The target is a bacterial DUF5655 domain-containing protein.

Target sequence: MLRDRPPAVIEVYRAIESFINNLGKVETVARDRYVLFRSRRIFVDLSIMQDAVRLVIHLGRRVDNPAFIKIVADSKQVSHVVKITSLAEVKQFEPLLTEAYTFSLG

Starting binder: DDDLFSDVRIIFNVAAFEAIEFGTSFTVADVLDDVKEVFPYLSEKELKDIENLLKEKAEEYEKFYNQ

Modelled complex:
Amino acid sequence: MLRDRPPAVIEVYRAIESFINNLGKVETVARDRYVLFRSRRIFVDLSIMQDAVRLVIHLGRRVDNPAFIKIVADSKQVSHVVKITSLAEVKQFEPLLTEAYTFSLG
Amino acid sequence: DDDLFSDVRIIFNVAAFEAIEFGTSFTVADVLDDVKEVFPYLSEKELKDIENLLKEKAEEYEKFYNQ
């Protein structure tokens, strides 16, 4: 996954991974083209692009934020897609990452 | 099994989002392989139910994105 990616995008990914793993007991499933973060259920997935991390946050509610490029509702969760390009943006979404983790437990 | 099928739907959607972004394709078998890696101890019945769910989602995906 991390091969041939710019250092700046790798740093964004590492910040997301570090924050998520500090939330509690989280399984990281790394595939060739994406990463899944799972507690009781998958609550975040991501792909490392050439210029961004495409982050998907699975919540129990719809969150209206202009940064979300796609919102997809399913029977149990609402998936929110955002492209993250900086550590400041990682910080911005930490509350939603925490909410997704908490939602995945219940 | 709500948790299992919720996760299976997410795994399918990951494959679909990547196919759309990169202009590539995927199969139900590709997604099922990913599911088996995430859930390594599925019963034969669970695997069949998951395969049927994935086929249903693949039909919906094909109608929406390939018509």

Every structure and binding outcome here is computed, and none has been measured.

## Round 1

In the binder's first helix, I10 packs against target I42, H58 and Q77, and I11 also touches I42. What does I10F/I11N do?

Prediction: The pair is very harmful, leaving no reliable binding pose. A bulky ring may crowd this patch, or polar asparagine may spoil its hydrophobic packing. The starting design remains the current lead.

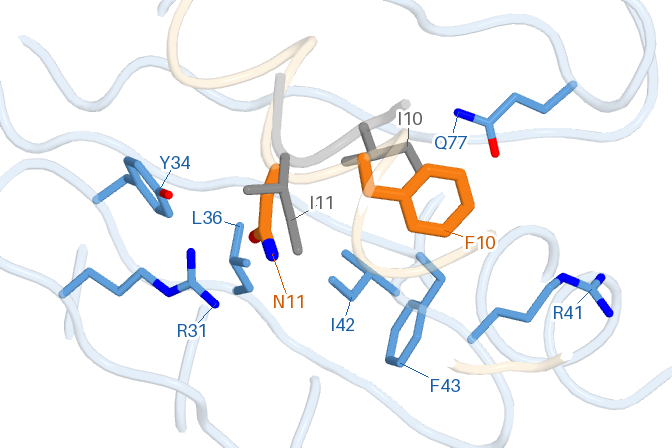
I10F/I11N near target I42, H58's neighbourhood partner Q77 and R41, with old side chains gray, new ones orange and target residues blue. These views use one predicted model apiece and draw its polar contacts as dashes; the text goes by what most predictions agree on, which may be fewer bonds.

## Round 2

On the same helix, D3 forms salt bridges with target R40, R41 and K76. D7 touches target R41 and I42, hydrogen-bonding to the I42 backbone, and E18 pairs with target R33. How does D3S/D7Y/E18K fare?

Prediction: It is very harmful and is dropped. No dependable pose emerges, plausibly because the binder loses acidic groups and gains a lysine opposite a positively charged surface.

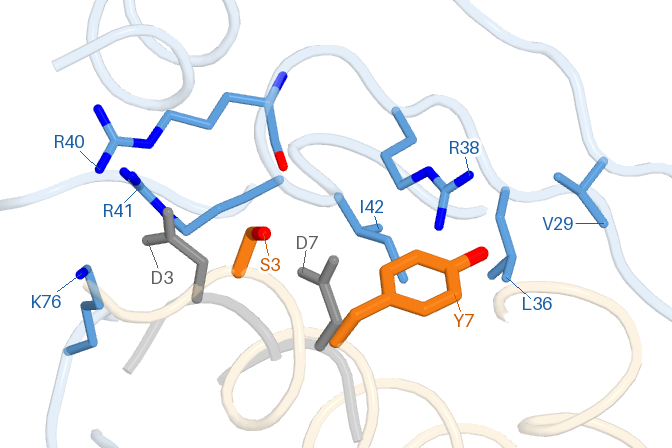
D3S and D7Y, overlaid on the earlier design's pose, near target R40, R41, I42 and K76.

## Round 3

Binder E18 pairs with target R33, and E21 with target R54 and K83 while touching M49. On the second helix, E37 pairs with target R31. What follows from E18D/E21Q/E37L?

Prediction: The swaps are harmless but bring no gain, so the current lead stands. D18 keeps its salt bridge, Q21 hydrogen-bonds to target S47 and R54, and L37 packs against R31. These contacts may compensate for the lost charge pairs.

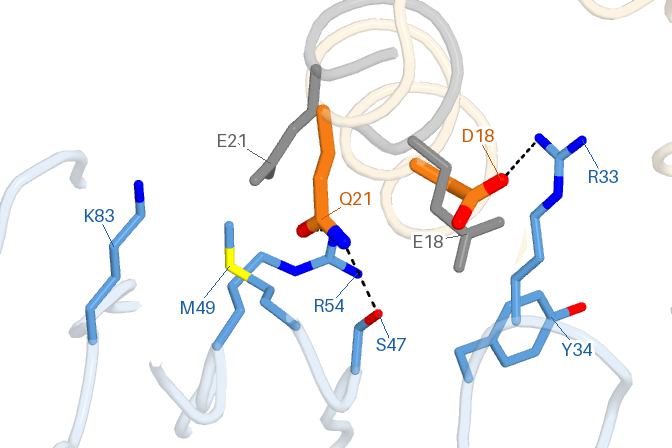
E18D and E21Q among target R33, S47, M49, R54 and K83.

## Round 4

Binder I10 rests on target I42, H58 and Q77. One turn along, V14 rests on target Y34 and D45. What about I10Q/V14Y?

Prediction: Great harm results, with no trustworthy pose, and neither swap is kept. Glutamine may be too polar for the I42 patch, though this round alone cannot clear the tyrosine.

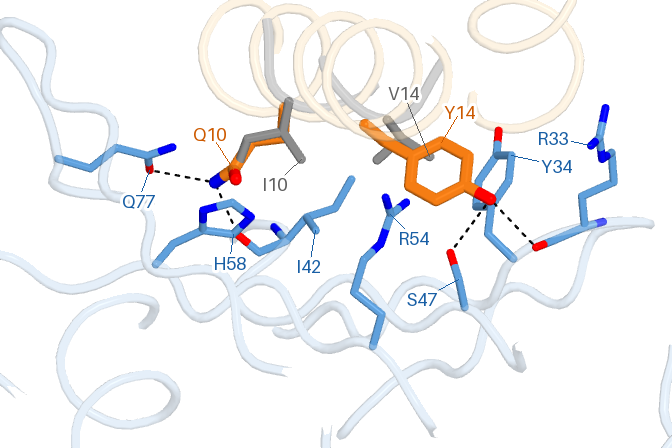
I10Q and V14Y with target Y34, I42, S47, H58 and Q77.

## Round 5

Binder V14 touches target Y34 and D45, and E37 has its salt bridge to target R31. How does V14Y/E37Y compare with the current lead?

Prediction: The pair is neutral and is not adopted. Y14 packs on target Y34 and hydrogen-bonds to S47 and the R33 backbone. Y37 lies against target V29 and R31, while binder D33 gains a salt bridge to R31. Tyrosine can apparently fit at 14, which casts suspicion on I10Q in round 4.

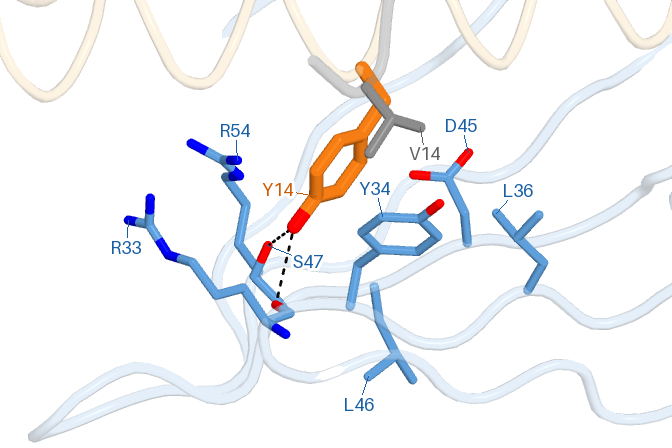
V14Y beside target R33, Y34, D45 and S47.

## Round 6

Binder I10 contacts target I42, H58 and Q77, while E18 and E21 form salt bridges to target R33, R54 and K83. What is the effect of I10L/E18L/E21L?

Prediction: The leucines prove harmful and are discarded. L10 loses Q77, L18 packs on target R33 and Y34, and L21 keeps only M49. Binder S6 and R9 also lose their bonds to target Q77 and D74. Packing alone may be a poor substitute for these polar interactions.

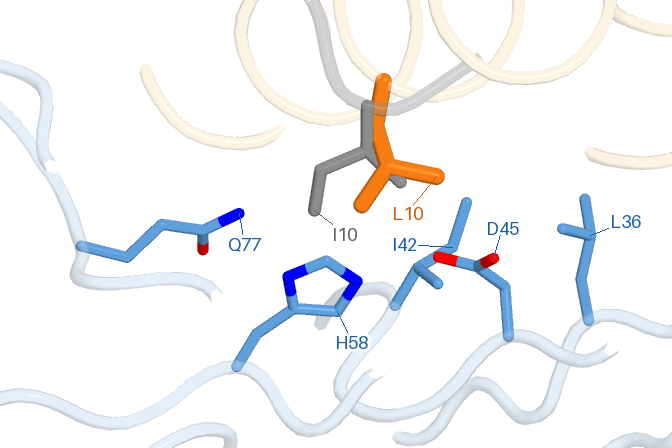
I10L near target I42, H58 and Q77.

## Round 7

Binder D2 only grazes target K76, V14 packs on target Y34 and D45, and E37 pairs with target R31. What does D2E/V14L/E37Y do?

Prediction: This set is helpful and becomes the current lead. E2 still just brushes K76, L14 packs on Y34, and Y37 covers target V29 and R31. Binder V38 gains contact with target L36. Round 5 also included E37Y, so the difference probably lies with E2 or L14, which may fill the space beside Y34 better.

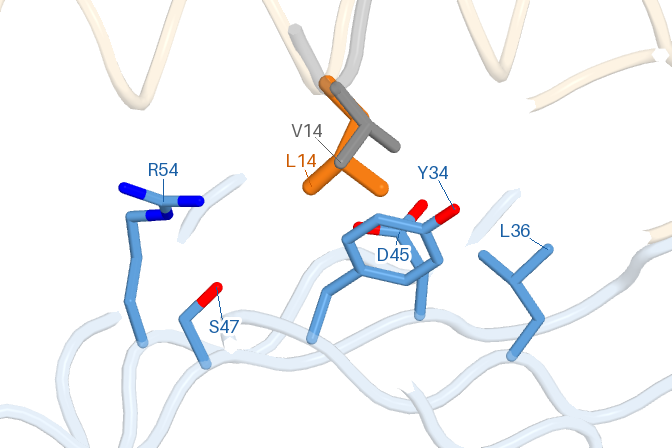
V14L among target Y34, L36 and D45.

## Round 8

Binder D7 touches target R41 and hydrogen-bonds to the I42 backbone. Further along the helix, F17 packs on target V56, K70, V72 and V81. How does D7N/F17L fare?

Prediction: It is strongly harmful and is set aside. N7 keeps the old contacts but lacks a negative charge beside R41. L17 touches only target R54 and V81, and binder V38 loses its backbone hydrogen bond to target R38. Lost charge, poorer filling of the valine patch, or both could be responsible.

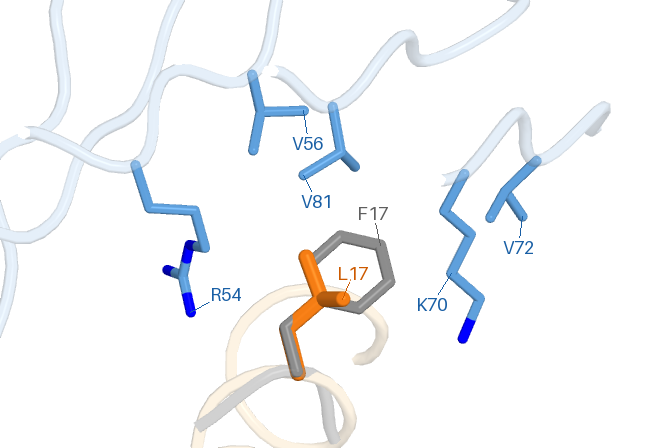
F17L facing target R54, V56, K70, V72 and V81.

## Round 9

In the current lead, I10 packs on target I42, H58 and Q77, while E18 now makes only glancing contact with target R33 and R54. What comes of I10V/E18N?

Prediction: The pair is helpful, and both swaps carry forward. V10 retains I42 and H58. N18 hydrogen-bonds to target S47, R54 and the R33 backbone. A short amide that both donates and accepts hydrogen bonds probably suits this spot, although valine may share the credit.

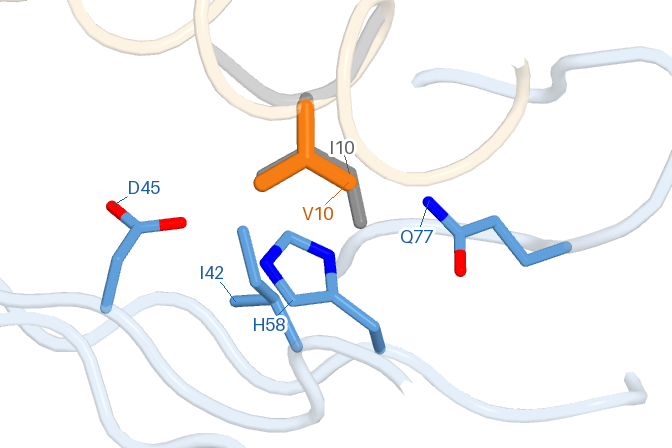
I10V beside target I42, H58 and Q77.

## Round 10

Binder D3 forms salt bridges with target R40 and R41, and E21 pairs with target K83 while touching M49. What does D3W/E21Y do?

Prediction: These rings are harmful, and the current lead stays. W3 packs on target R41, K76, Q77 and F103, while Y21 keeps M49 and hydrogen-bonds to the target's Q50 backbone. The added contact seems not to repay the lost salt bridges, and binder F17 also slips off target V56 and K70.

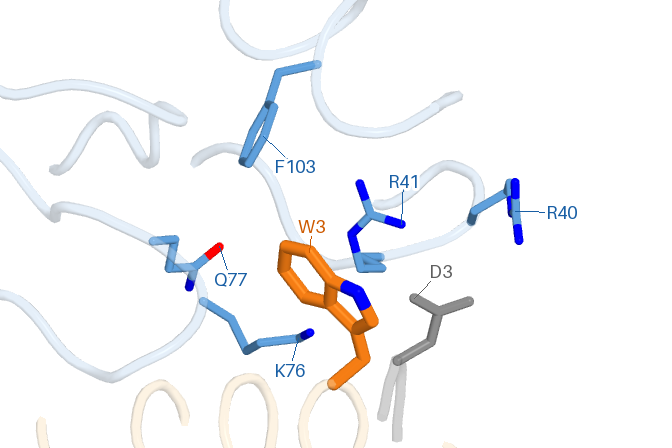
D3W among target R40, R41, K76, Q77 and F103.

## Round 11

Binder F17 lies against target R54, V56, K70, V72 and V81. F39, in a binder loop, packs on target R38. What happens with F17I/F39L?

Prediction: The harm is large, no convincing pose remains, and the pair is dropped. Branched isoleucine may fit the valine patch poorly, or removing the ring at 39 may weaken support near R38.

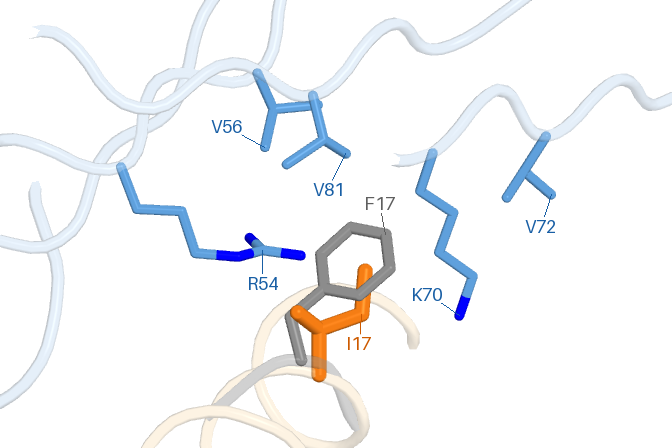
F17I near target R54, V56, K70, V72 and V81.

## Round 12

Binder D3 pairs with target R40 and R41, and F17 spans the target patch around V56 and V81. How does D3F/F17M perform?

Prediction: The combination is harmful and is not kept. F3 touches both arginines but cannot form salt bridges, and M17 reaches only target R54. Binder S6 also loses its hydrogen bond to target Q77. The missing charge at 3 is a plausible cause, though the swaps are not tested separately.

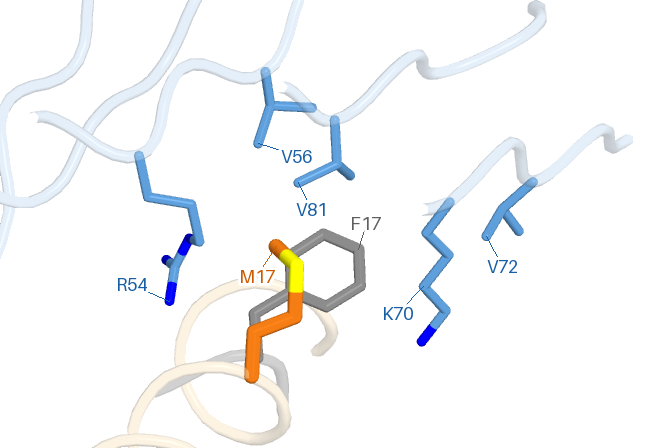
F17M opposite target R54, V56 and V81.

## Round 13

Binder D7 sits against target R41 and I42, E21 pairs with target K83, and Y37 packs on target V29 and R31. What does D7N/E21R/Y37W bring?

Prediction: It is very harmful, so the current lead holds. N7 keeps its contacts, but W37 loses V29. R21 hydrogen-bonds to the target's I48 backbone yet puts positive charge near target R5. Repulsion may contribute, along with the removal of acids from a basic interface.

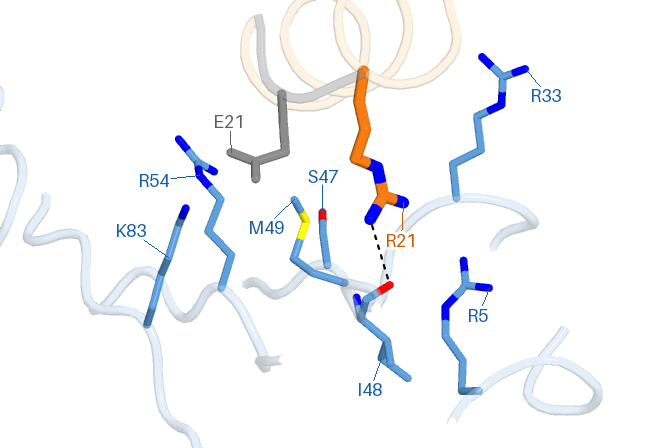
E21R among target R5, I48, M49 and K83.

## Round 14

Binder L14 packs on target Y34 and D45, and Y37 on target V29 and R31. What is the outcome of L14W/Y37W?

Prediction: Together the tryptophans are highly harmful and are discarded. W14 keeps Y34 and hydrogen-bonds to target S47, while binder N18 loses its own bond to S47. W37 again misses V29. Tryptophan may be too bulky at either site.

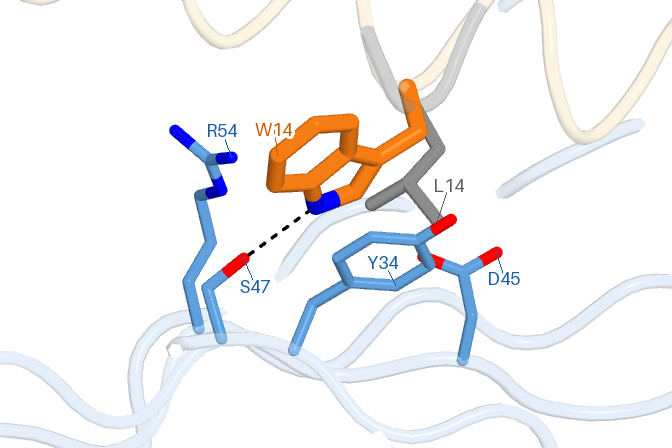
L14W beside target Y34, D45, S47 and R54.

## Round 15

Binder F17 covers target R54, V56, K70, V72 and V81, while E21 touches target M49 and pairs with K83. How does F17M/E21D fare?

Prediction: The pair is helpful and gives a new current lead. M17 packs on R54, V56 and V81. D21 keeps M49 and pairs with R54 instead, and binder D3 regains a salt bridge to target K76. Flexible methionine and a shorter acid may fit well together around R54. The contrast with round 12 suggests that M17 depends on its accompanying residues.

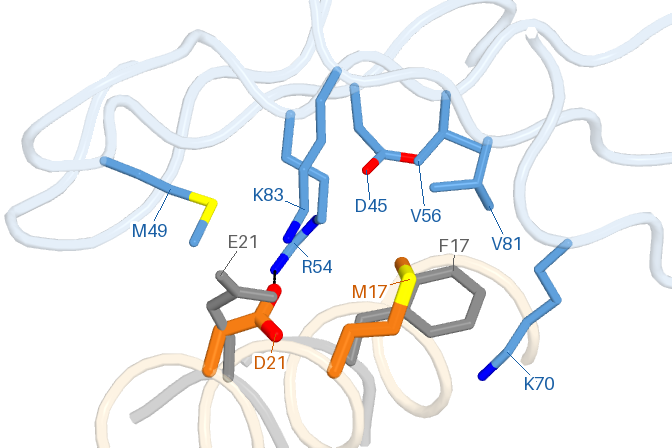
F17M/E21D with target M49, R54, V56, V81 and K83.

## Round 16

Binder D3 pairs with target R40, R41 and K76. Also on the first helix, A15 has no consistent target contact and F22 touches target S47. What does D3V/A15M/F22R do?

Prediction: The set is harmful and is not adopted. V3 merely packs on R41, M15 finds no steady partner, and R22 sits near the like charge of target R33. Binder R9 also loses its salt bridge to target D74. Poorer charge matching is the likely explanation.

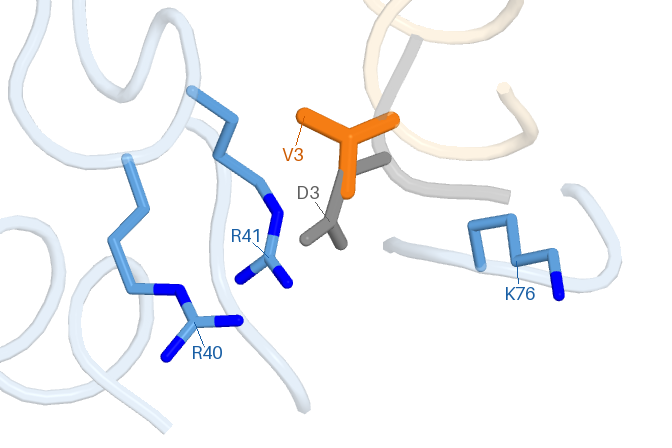
D3V facing target R40, R41 and K76.

## What this target wants

The best design comes from round 15 and carries D2E/I10V/V14L/F17M/E18N/E21D/E37Y. It is predicted to bind far better than the starting design, with a confidently modelled interface.

Final binder: DEDLFSDVRVIFNLAAMNAIDFGTSFTVADVLDDVKYVFPYLSEKELKDIENLLKEKAEEYEKFYNQ

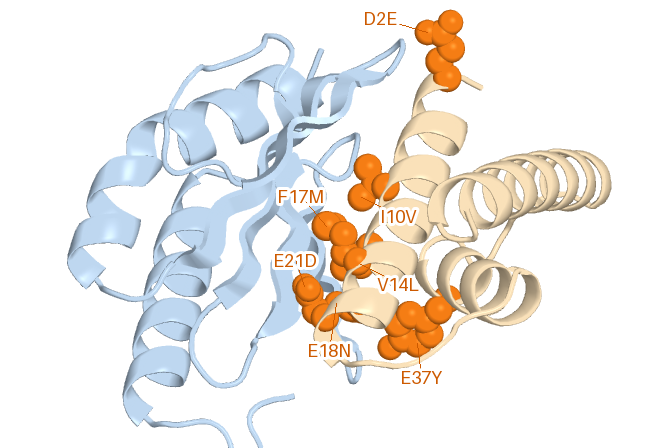
The final complex, with the target pale blue, the binder pale orange and side chains changed from the start as orange spheres.

The predictions favor a first helix that begins with acids: E2, D3 and D7 face the target's basic R40, R41 and K76. Every set that replaces D3 or D7 is predicted to be harmful. Nearby, binder S6 and R9 supply polar partners for target Q77 and D74.

Along the middle of that helix, they favor modest hydrophobic side chains: V10 and I11 on target I42, L14 on target Y34, and M17 on target V56 and V81. Short polar residues follow, with N18 bonding to target R33, S47 and R54, and D21 pairing with R54. On the second helix, D33, D34 and Y37 surround target R31.

Because the swaps come in groups, individual blame is uncertain. Still, the predictions argue against positive charge at binder positions 18, 21 or 22, side chains larger than valine or isoleucine at 10, leucine or isoleucine at 17, and tryptophan at 14 or 37.